Minibinder against glycine reductase from a Bacilli bacterium: design notes

The target was glycine reductase from a Bacilli bacterium; the sequence used may be one domain of it. The binder was a 67-residue minibinder made of three helices.

Target sequence: MILIVTNNPQVYEMCKDKNIIYLENQGFVDVLGKVRDLVHHNYMLLTHPLASNLMPDKTIYKTVILEQGSELDYGSLNVIEDAVFFASKVKRKLSTTLLTEDILEDMQLVDLEMVKDVLQEVMEG

Starting design: DDWEKLEKVVKRLAKFAAEVGDDKEDWKEYLKELREAFEKYIDYFKRRGFGGPLDKFIRLIDILLEQ

A model of the two together, with the target as the first chain:
């Protein structure tokens, strides 16, 4: 009962035959919001929502892997709430016109690499 | 290998940030805050067997802070 939540097209292409919620053309904040809702529905975080956030105003792609549980996991709740708070403190530049396709693909790769080991476990098990 | 590729991409993104005018000291302060936020929960993930990816991310942050 592993669930993948992502807006990253590279992750989607890798995992499209798995249990995945693909938030196509949605942003980082949208992914965090979905993850927070799932934690309130007893999903537990397997990966940290801030992994790959190396650039303060240019984090676009986010992948979070969760496991379905039977009760609210307070550890996961604390992690996601603190992640949302941390993200809310970051000044965002609103223009994406400075981002080339090559830069976007690099950001997609960094996001994928931060969850790749967990993804490989899910895909093989 | 895969780590060398990832490190190269991350350094390329750091160069891009500098080229578009991001302040290097502000970015380093952000990275320190990010590291602290991440470390707060690393034991939670390690107890569940998912600590390895977090160690990788911390290594990347430290490499960038050494630039």
């Amino acid at each position: 009962m592993i669930l993948i939540v992502t807006n990253n097209p590279q992750v989607y292409e890798m995992c499209k035959d798995k249990n995945i919620i693909y938030l196509e053309n949605q942003g980082f904040v949208d992914v965090l919001g979905k993850v927070r809702d799932l934690v309130h529905h007893n999903y537990m975080l397997l990966t940290h929502p801030l992994a790959s956030n190396l650039m303060p105003d240019k984090t676009i792609y986010k992948t979070v892997i969760l496991e379905q549980g039977s009760e609210l996991d307070y550890g996961s709740l604390n992690v996601i709430e603190d992640a949302v708070f941390f993200a809310s403190k970051v000044k965002r530049k609103l223009s994406t016109t400075l981002l080339t396709e090559d830069i976007l693909e690099d950001m997609q790769l960094v996001d994928l690499e931060m969850v790749k080991d967990v993804l490989q476990e899910v895909m093989e098990g | 290998d895969d780590w060398e590729k990832l490190e190269k991409v991350v350094k390329r993104l750091a160069k891009f940030a500098a080229e578009v005018g991001d302040d290097k000291e502000d970015w380093k302060e952000y990275l320190k805050e990010l590291r602290e936020a991440f470390e707060k929960y690393i034991d939670y993930f390690k107890r569940r067997g998912f600590g390895g990816p977090l160690d990788k991310f911390i290594r990347l942050i430290d490499i960038l802070l050494e630039q």

In the starting model, helix 1 of the binder ran along the target's helical stretch from I103 to V110, with L13 and F16 among its greasy contacts. Helix 2 crossed the target's loop from L46 to P56 and reached the helical residues N78, V79, D82 and F86. Helix 3 covered the target's M114 and V118 and part of the same loop. Charged pairs sat around this greasy core, such as the binder's K40 with the target's D82. Every structure and every binding outcome below was computed from predicted interfaces; nothing has been measured.

1. The first mutant combined V9A + D22Y + Y44F, in helix 1, the loop after it and helix 2. It was predicted to associate with the target more readily than the starting design, so all three edits were carried forward. D22 had paired with the target's K58 but sat close to D57, a like charge. Y22 instead packed on M55, P56 and D57 and hydrogen-bonded to D57. F44 kept its packing on G75 and V79 but lost hydrogen bonds to D73 and S76, while A9 kept D106 and lost L109. Removing the charge clash at position 22 may have helped, but the three edits were not separated.

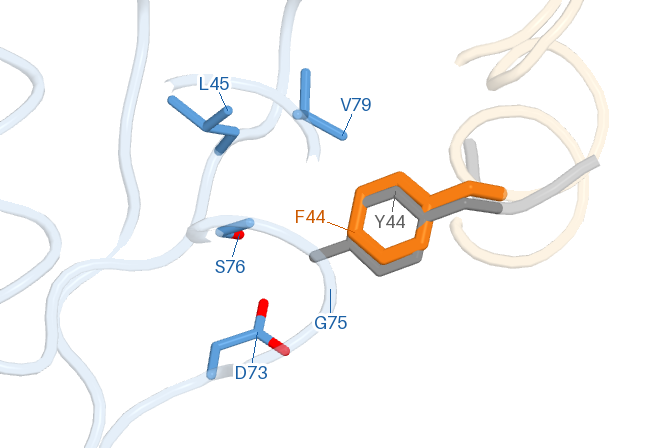
Close-up of Y44F, with the old side chain in gray, the new one in orange and the target's L45, D73, G75, S76 and V79 in blue. These views use one predicted model apiece and draw its polar contacts as dashes; some don't hold up in repeat predictions, and the text doesn't count them.

2. The next mutant was F45V, in the middle of helix 2. The edit was modelled as affinity-reducing and was dropped. F45 had packed on the target's L45, L46, T47, H48 and V79, a broad greasy patch. V45 made only slight contact with L46. The likely reason is size: valine is too small to cover a patch that phenylalanine filled.

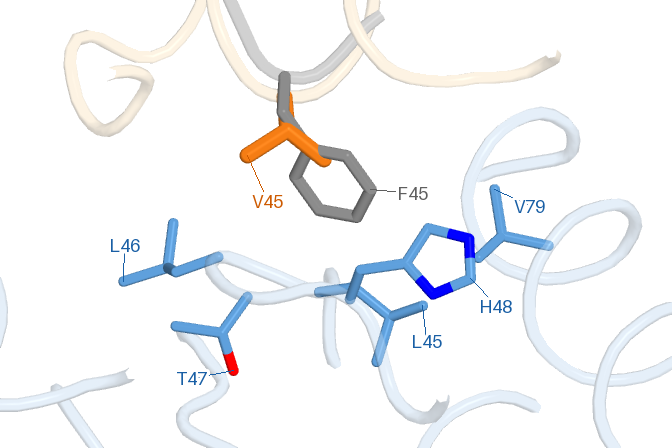
Close-up of F45V with the target's L45, L46, T47, H48 and V79.

3. This mutant carried V20Y + Y41N + F50H, one edit in each helix. As a variant of the best design so far, it was predicted to be a weaker binder, and it was not kept. Y41 had packed on the target's N78, V79 and D82 and hydrogen-bonded to D82 and to the backbone of N78; N41 kept only the packing on V79. H50 held L46 but lost V118, and Y20 gave up K58 for a faint touch on L98. Losing the large aromatic ring at position 41 probably hurt, though the blame cannot be divided among the three.

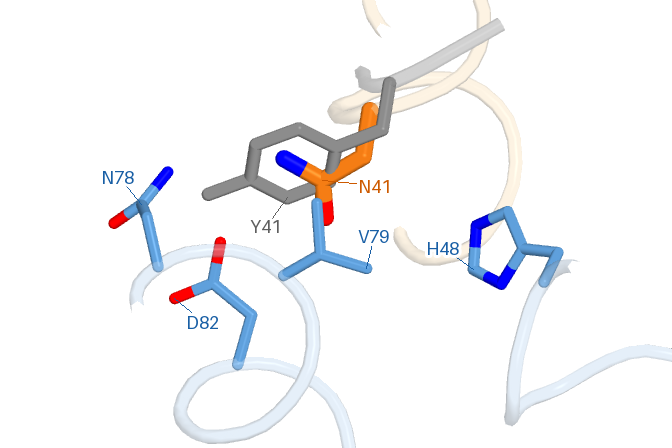
Close-up of Y41N with the target's H48, N78, V79 and D82.

4. Y22H revisited the loop between helices 1 and 2. After this edit, the predicted affinity for the target was lower, so Y22 stayed. H22 still packed on the target's P56 and hydrogen-bonded to D57, but it no longer packed on M55 or D57. Histidine is smaller and more polar than tyrosine, which may make it a poorer cover for the greasy M55 and P56.

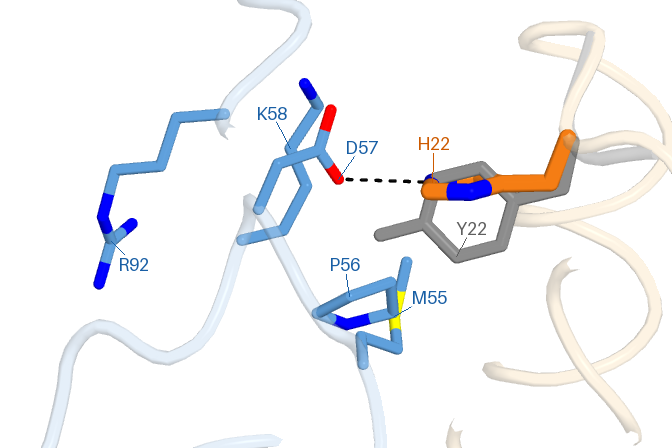
Close-up of Y22H with the target's M55, P56, D57, K58 and R92.

5. F16W enlarged an aromatic side chain near the end of helix 1. The mutant was predicted to associate about as readily as the best design so far, which therefore stood. F16 had packed on the target's M55, K58, L99 and I103. W16 kept M55, L99 and I103, lost K58 and gained M107. Both side chains are large, greasy and aromatic, which probably explains why the swap mattered so little.

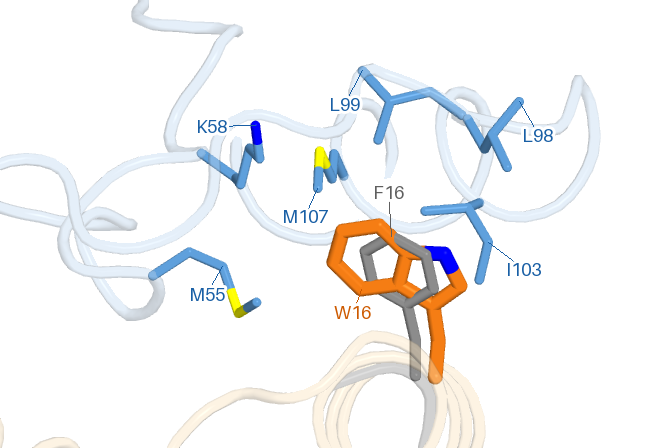
Close-up of F16W with the target's M55, K58, L98, L99, I103 and M107.

6. F38I replaced an aromatic side chain in helix 2 with a smaller aliphatic one. The edit was predicted to be affinity-enhancing and was carried forward. F38 had packed on the target's H48, L50 and A51; I38 kept H48 and L50 and let A51 go. Nearby, the binder's L54 gained packing on the target's H48, and the binder's F57 gained N53. The smaller side chain may have let these neighbors settle closer while staying greasy itself.

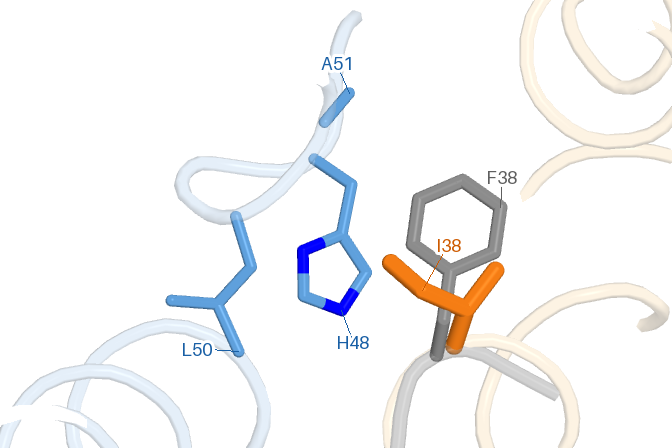
Close-up of F38I with the target's H48, L50 and A51.

7. I38Y put an aromatic ring back at the same position, now with a hydroxyl. As a variant of the best design so far, it was expected to be a weaker binder, and I38 was kept. Y38 held the target's H48 and regained A51 but lost L50. The new contacts made by the binder's L54 and F57 also disappeared. The bulkier, more polar side chain probably suited this greasy spot less well.

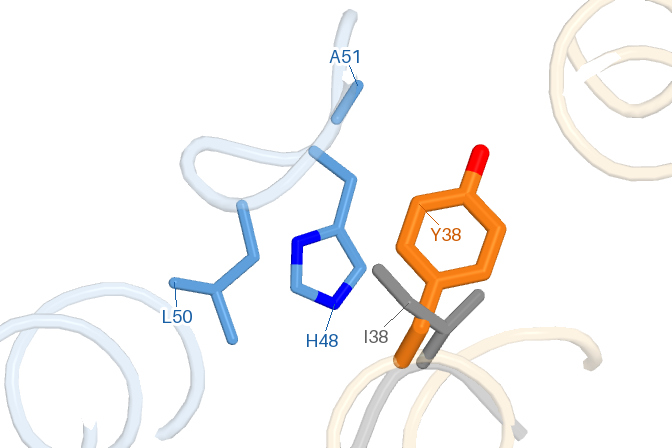
Close-up of I38Y with the target's H48, L50 and A51.

8. This mutant joined I38S + R48Y in helix 2 with L64V in helix 3. After these edits, the computed affinity for the target was far lower, and none was kept. S38 only grazed the target's H48. R48 had formed a salt bridge with D73 and hydrogen bonds to S76 and the backbone of L45, whereas Y48 made only light contact with M44, L45 and D73. V64 lost the target's L54. Greasy contact and charge pairing were both given up, a plausible joint cause, but no single edit can be blamed.

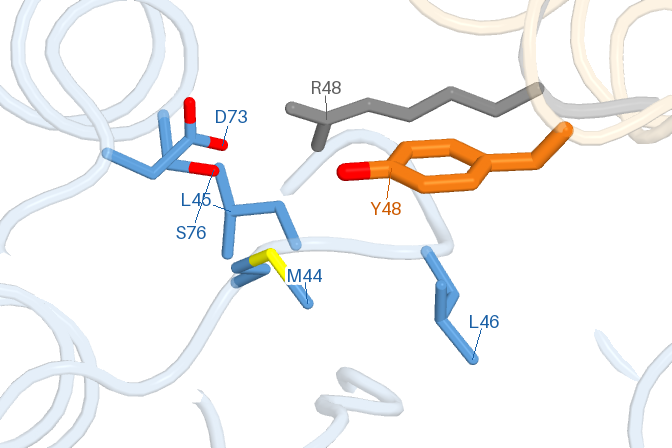
Close-up of R48Y with the target's M44, L45, L46, D73 and S76.

9. V10P placed a proline in the middle of helix 1. The mutant was predicted to associate far less readily than the best design so far, and the edit was dropped. V10 had packed on the target's L54; P10 had no lasting contact. Away from the edit, K56 of the binder lost its salt bridge with the target's E113. Proline tends to disrupt helices, so damage to helix 1 is a likelier cause than the one lost contact.

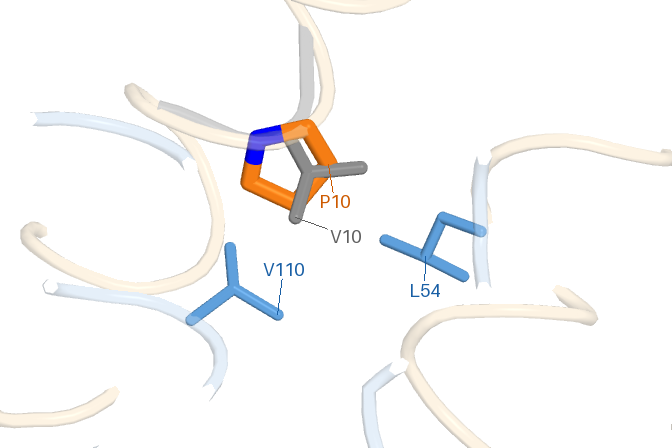
Close-up of V10P with the target's L54 and V110.

10. D2R reversed the charge at the start of helix 1. The edit was modelled as affinity-enhancing and was carried forward. In the best design so far, D2 had no lasting contact with the target. R2 formed salt bridges with the target's E113 and D117 and packed on K116, despite sharing that residue's positive charge. Pairing a positive side chain with two acidic ones is the likely benefit, and it seems to have outweighed the nearby like charge.

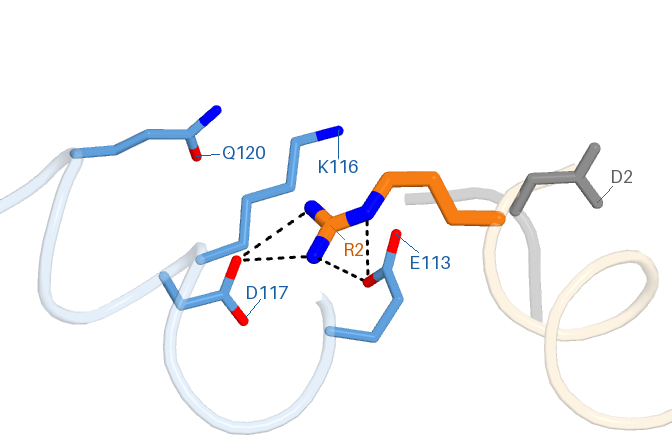
Close-up of D2R with the target's E113, K116, D117 and Q120.

11. A37I enlarged a small side chain in helix 2. As a variant of the best design so far, it was predicted to be about equally effective as a binder, so A37 stayed. Both A37 and I37 packed on the target's F86 alone. The binder's E33 picked up F86 and a salt bridge with K89, with no predicted gain overall. The extra bulk at position 37 apparently found nothing new to cover.

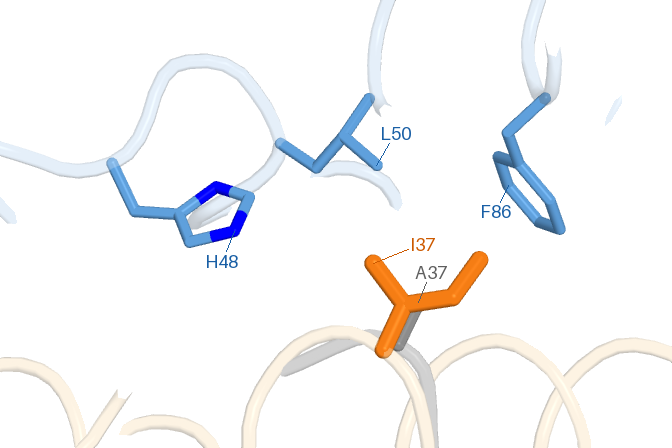
Close-up of A37I with the target's H48, L50 and F86.

12. L6F put a larger, aromatic side chain near the start of helix 1. After this edit, the predicted affinity for the target was far lower, and L6 was kept. F6 held the target's V110 and E113 and even added M114. Yet the binder's K56 lost its packing on M114, as well as its salt bridge with E113 and its hydrogen bond to that residue's backbone. The bulkier ring may have crowded K56 out.

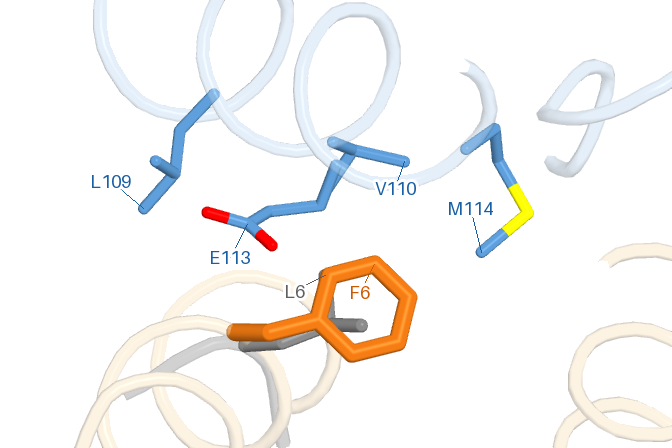
Close-up of L6F with the target's L109, V110, E113 and M114.

13. Y30L removed an aromatic ring and its hydroxyl from helix 2. The mutant was predicted to associate about as readily as the best design so far, which was left unchanged. Y30 had hydrogen-bonded to the backbone of the target's N53 and packed on P56 and F86; L30 kept only P56. Several neighboring contacts shifted too, including a new salt bridge between the binder's E33 and the target's K89. The contacts do not clearly explain why so little changed.

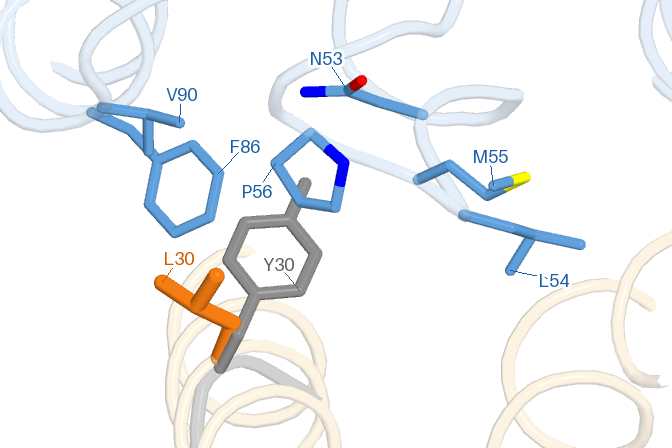
Close-up of Y30L with the target's N53, L54, M55, P56, F86 and V90.

14. A9L put a large greasy side chain where helix 1 had carried alanine since the first round. The edit was predicted to be affinity-reducing, and A9 stayed. L9 kept the target's D106 and added L109 and V110. In exchange, V10 of the binder lost the target's L54, and L13 lost D106 and M107. The larger side chain may have pushed its neighbors out of place.

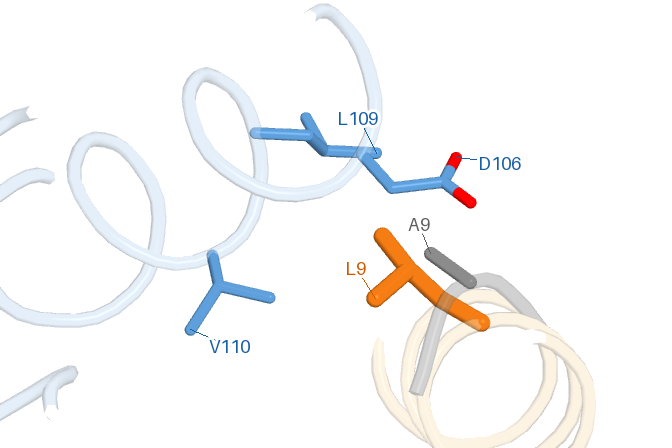
Close-up of A9L with the target's D106, L109 and V110.

15. E33D shortened an acidic side chain in helix 2. As a variant of the best design so far, it was expected to be about equally effective as a binder, so E33 was kept. E33 had only brushed the target's F86, and D33 packed on it a little more firmly. The charge was unchanged and the contact was minor either way, which fits the flat result.

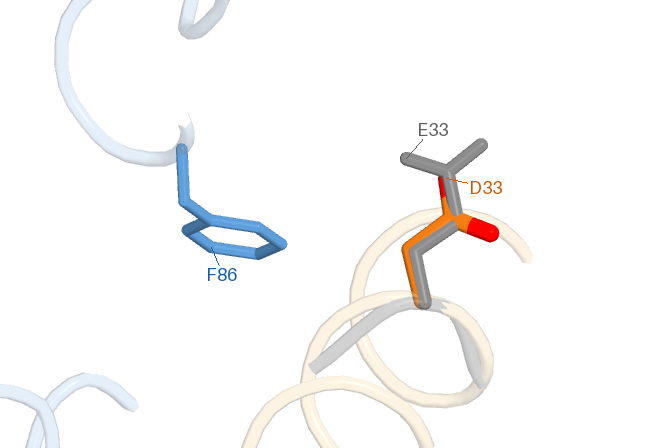
Close-up of E33D with the target's F86.

16. This mutant combined V10A + R48K + G52K, one edit in each helix. After these edits, the predicted affinity for the target was about the same, and the best design so far stood. A10 only skimmed the target's L54 and V110. K48 kept the salt bridge with D73 but lost the hydrogen bonds to S76 and the backbone of L45. Position 52 had no lasting contact before or after. Keeping a positive charge at position 48 may have limited the cost, though the edits were not tested apart.

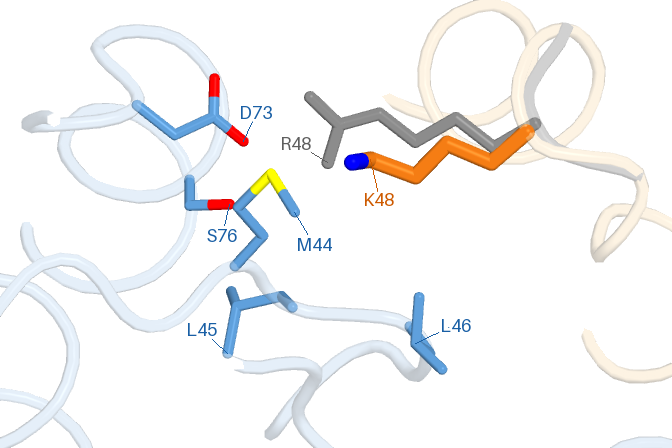
Close-up of R48K with the target's M44, L45, L46, D73 and S76.

The overall best was the D2R mutant, which carries D2R + V9A + D22Y + F38I + Y44F relative to the starting design. It was predicted to bind far better than that design.

Final design: DRWEKLEKAVKRLAKFAAEVGYDKEDWKEYLKELREAIEKYIDFFKRRGFGGPLDKFIRLIDILLEQ

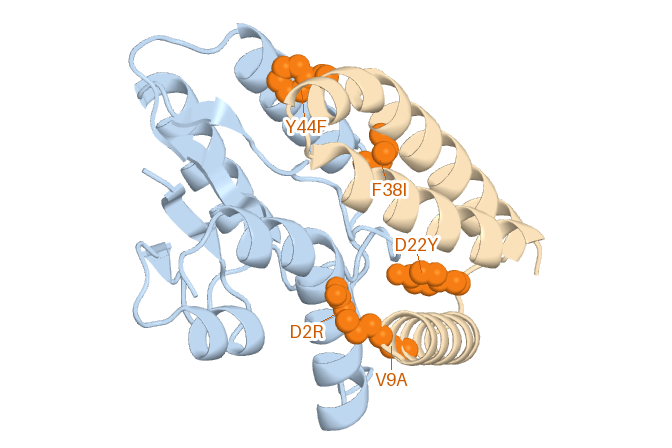
The whole final complex, with the target in pale blue, the binder in pale orange and the side chains that differ from the start as orange spheres.

What this target wants from a binder

The predictions favor a greasy core with well-judged sizes. Position 45 needs a large side chain to cover the target's L45 to H48 and V79, and valine fell short. Position 16 accepts either phenylalanine or tryptophan against M55, L99 and I103. Position 38 favors isoleucine on H48 and L50, over both phenylalanine and tyrosine. In the loop, tyrosine at 22 is preferred to histidine beside M55, P56 and D57.

Helix 1 has less room. The predictions favor leucine at 6 and alanine over leucine at 9, since larger side chains there gained contacts of their own while neighbors lost theirs. Proline at 10 should be avoided.

At the edges, charge should complement the target. Arginine at 2 suits the acidic E113 and D117. A positive side chain at 48 looks sensible opposite D73, and Y41 looks worth keeping near N78 and D82, but both were tested only alongside other edits. Positions 30, 33 and 37 tolerated the single changes tried, so they offer some freedom. Above all, a new contact is not a gain in itself: it has to be weighed against what the neighboring side chains lose.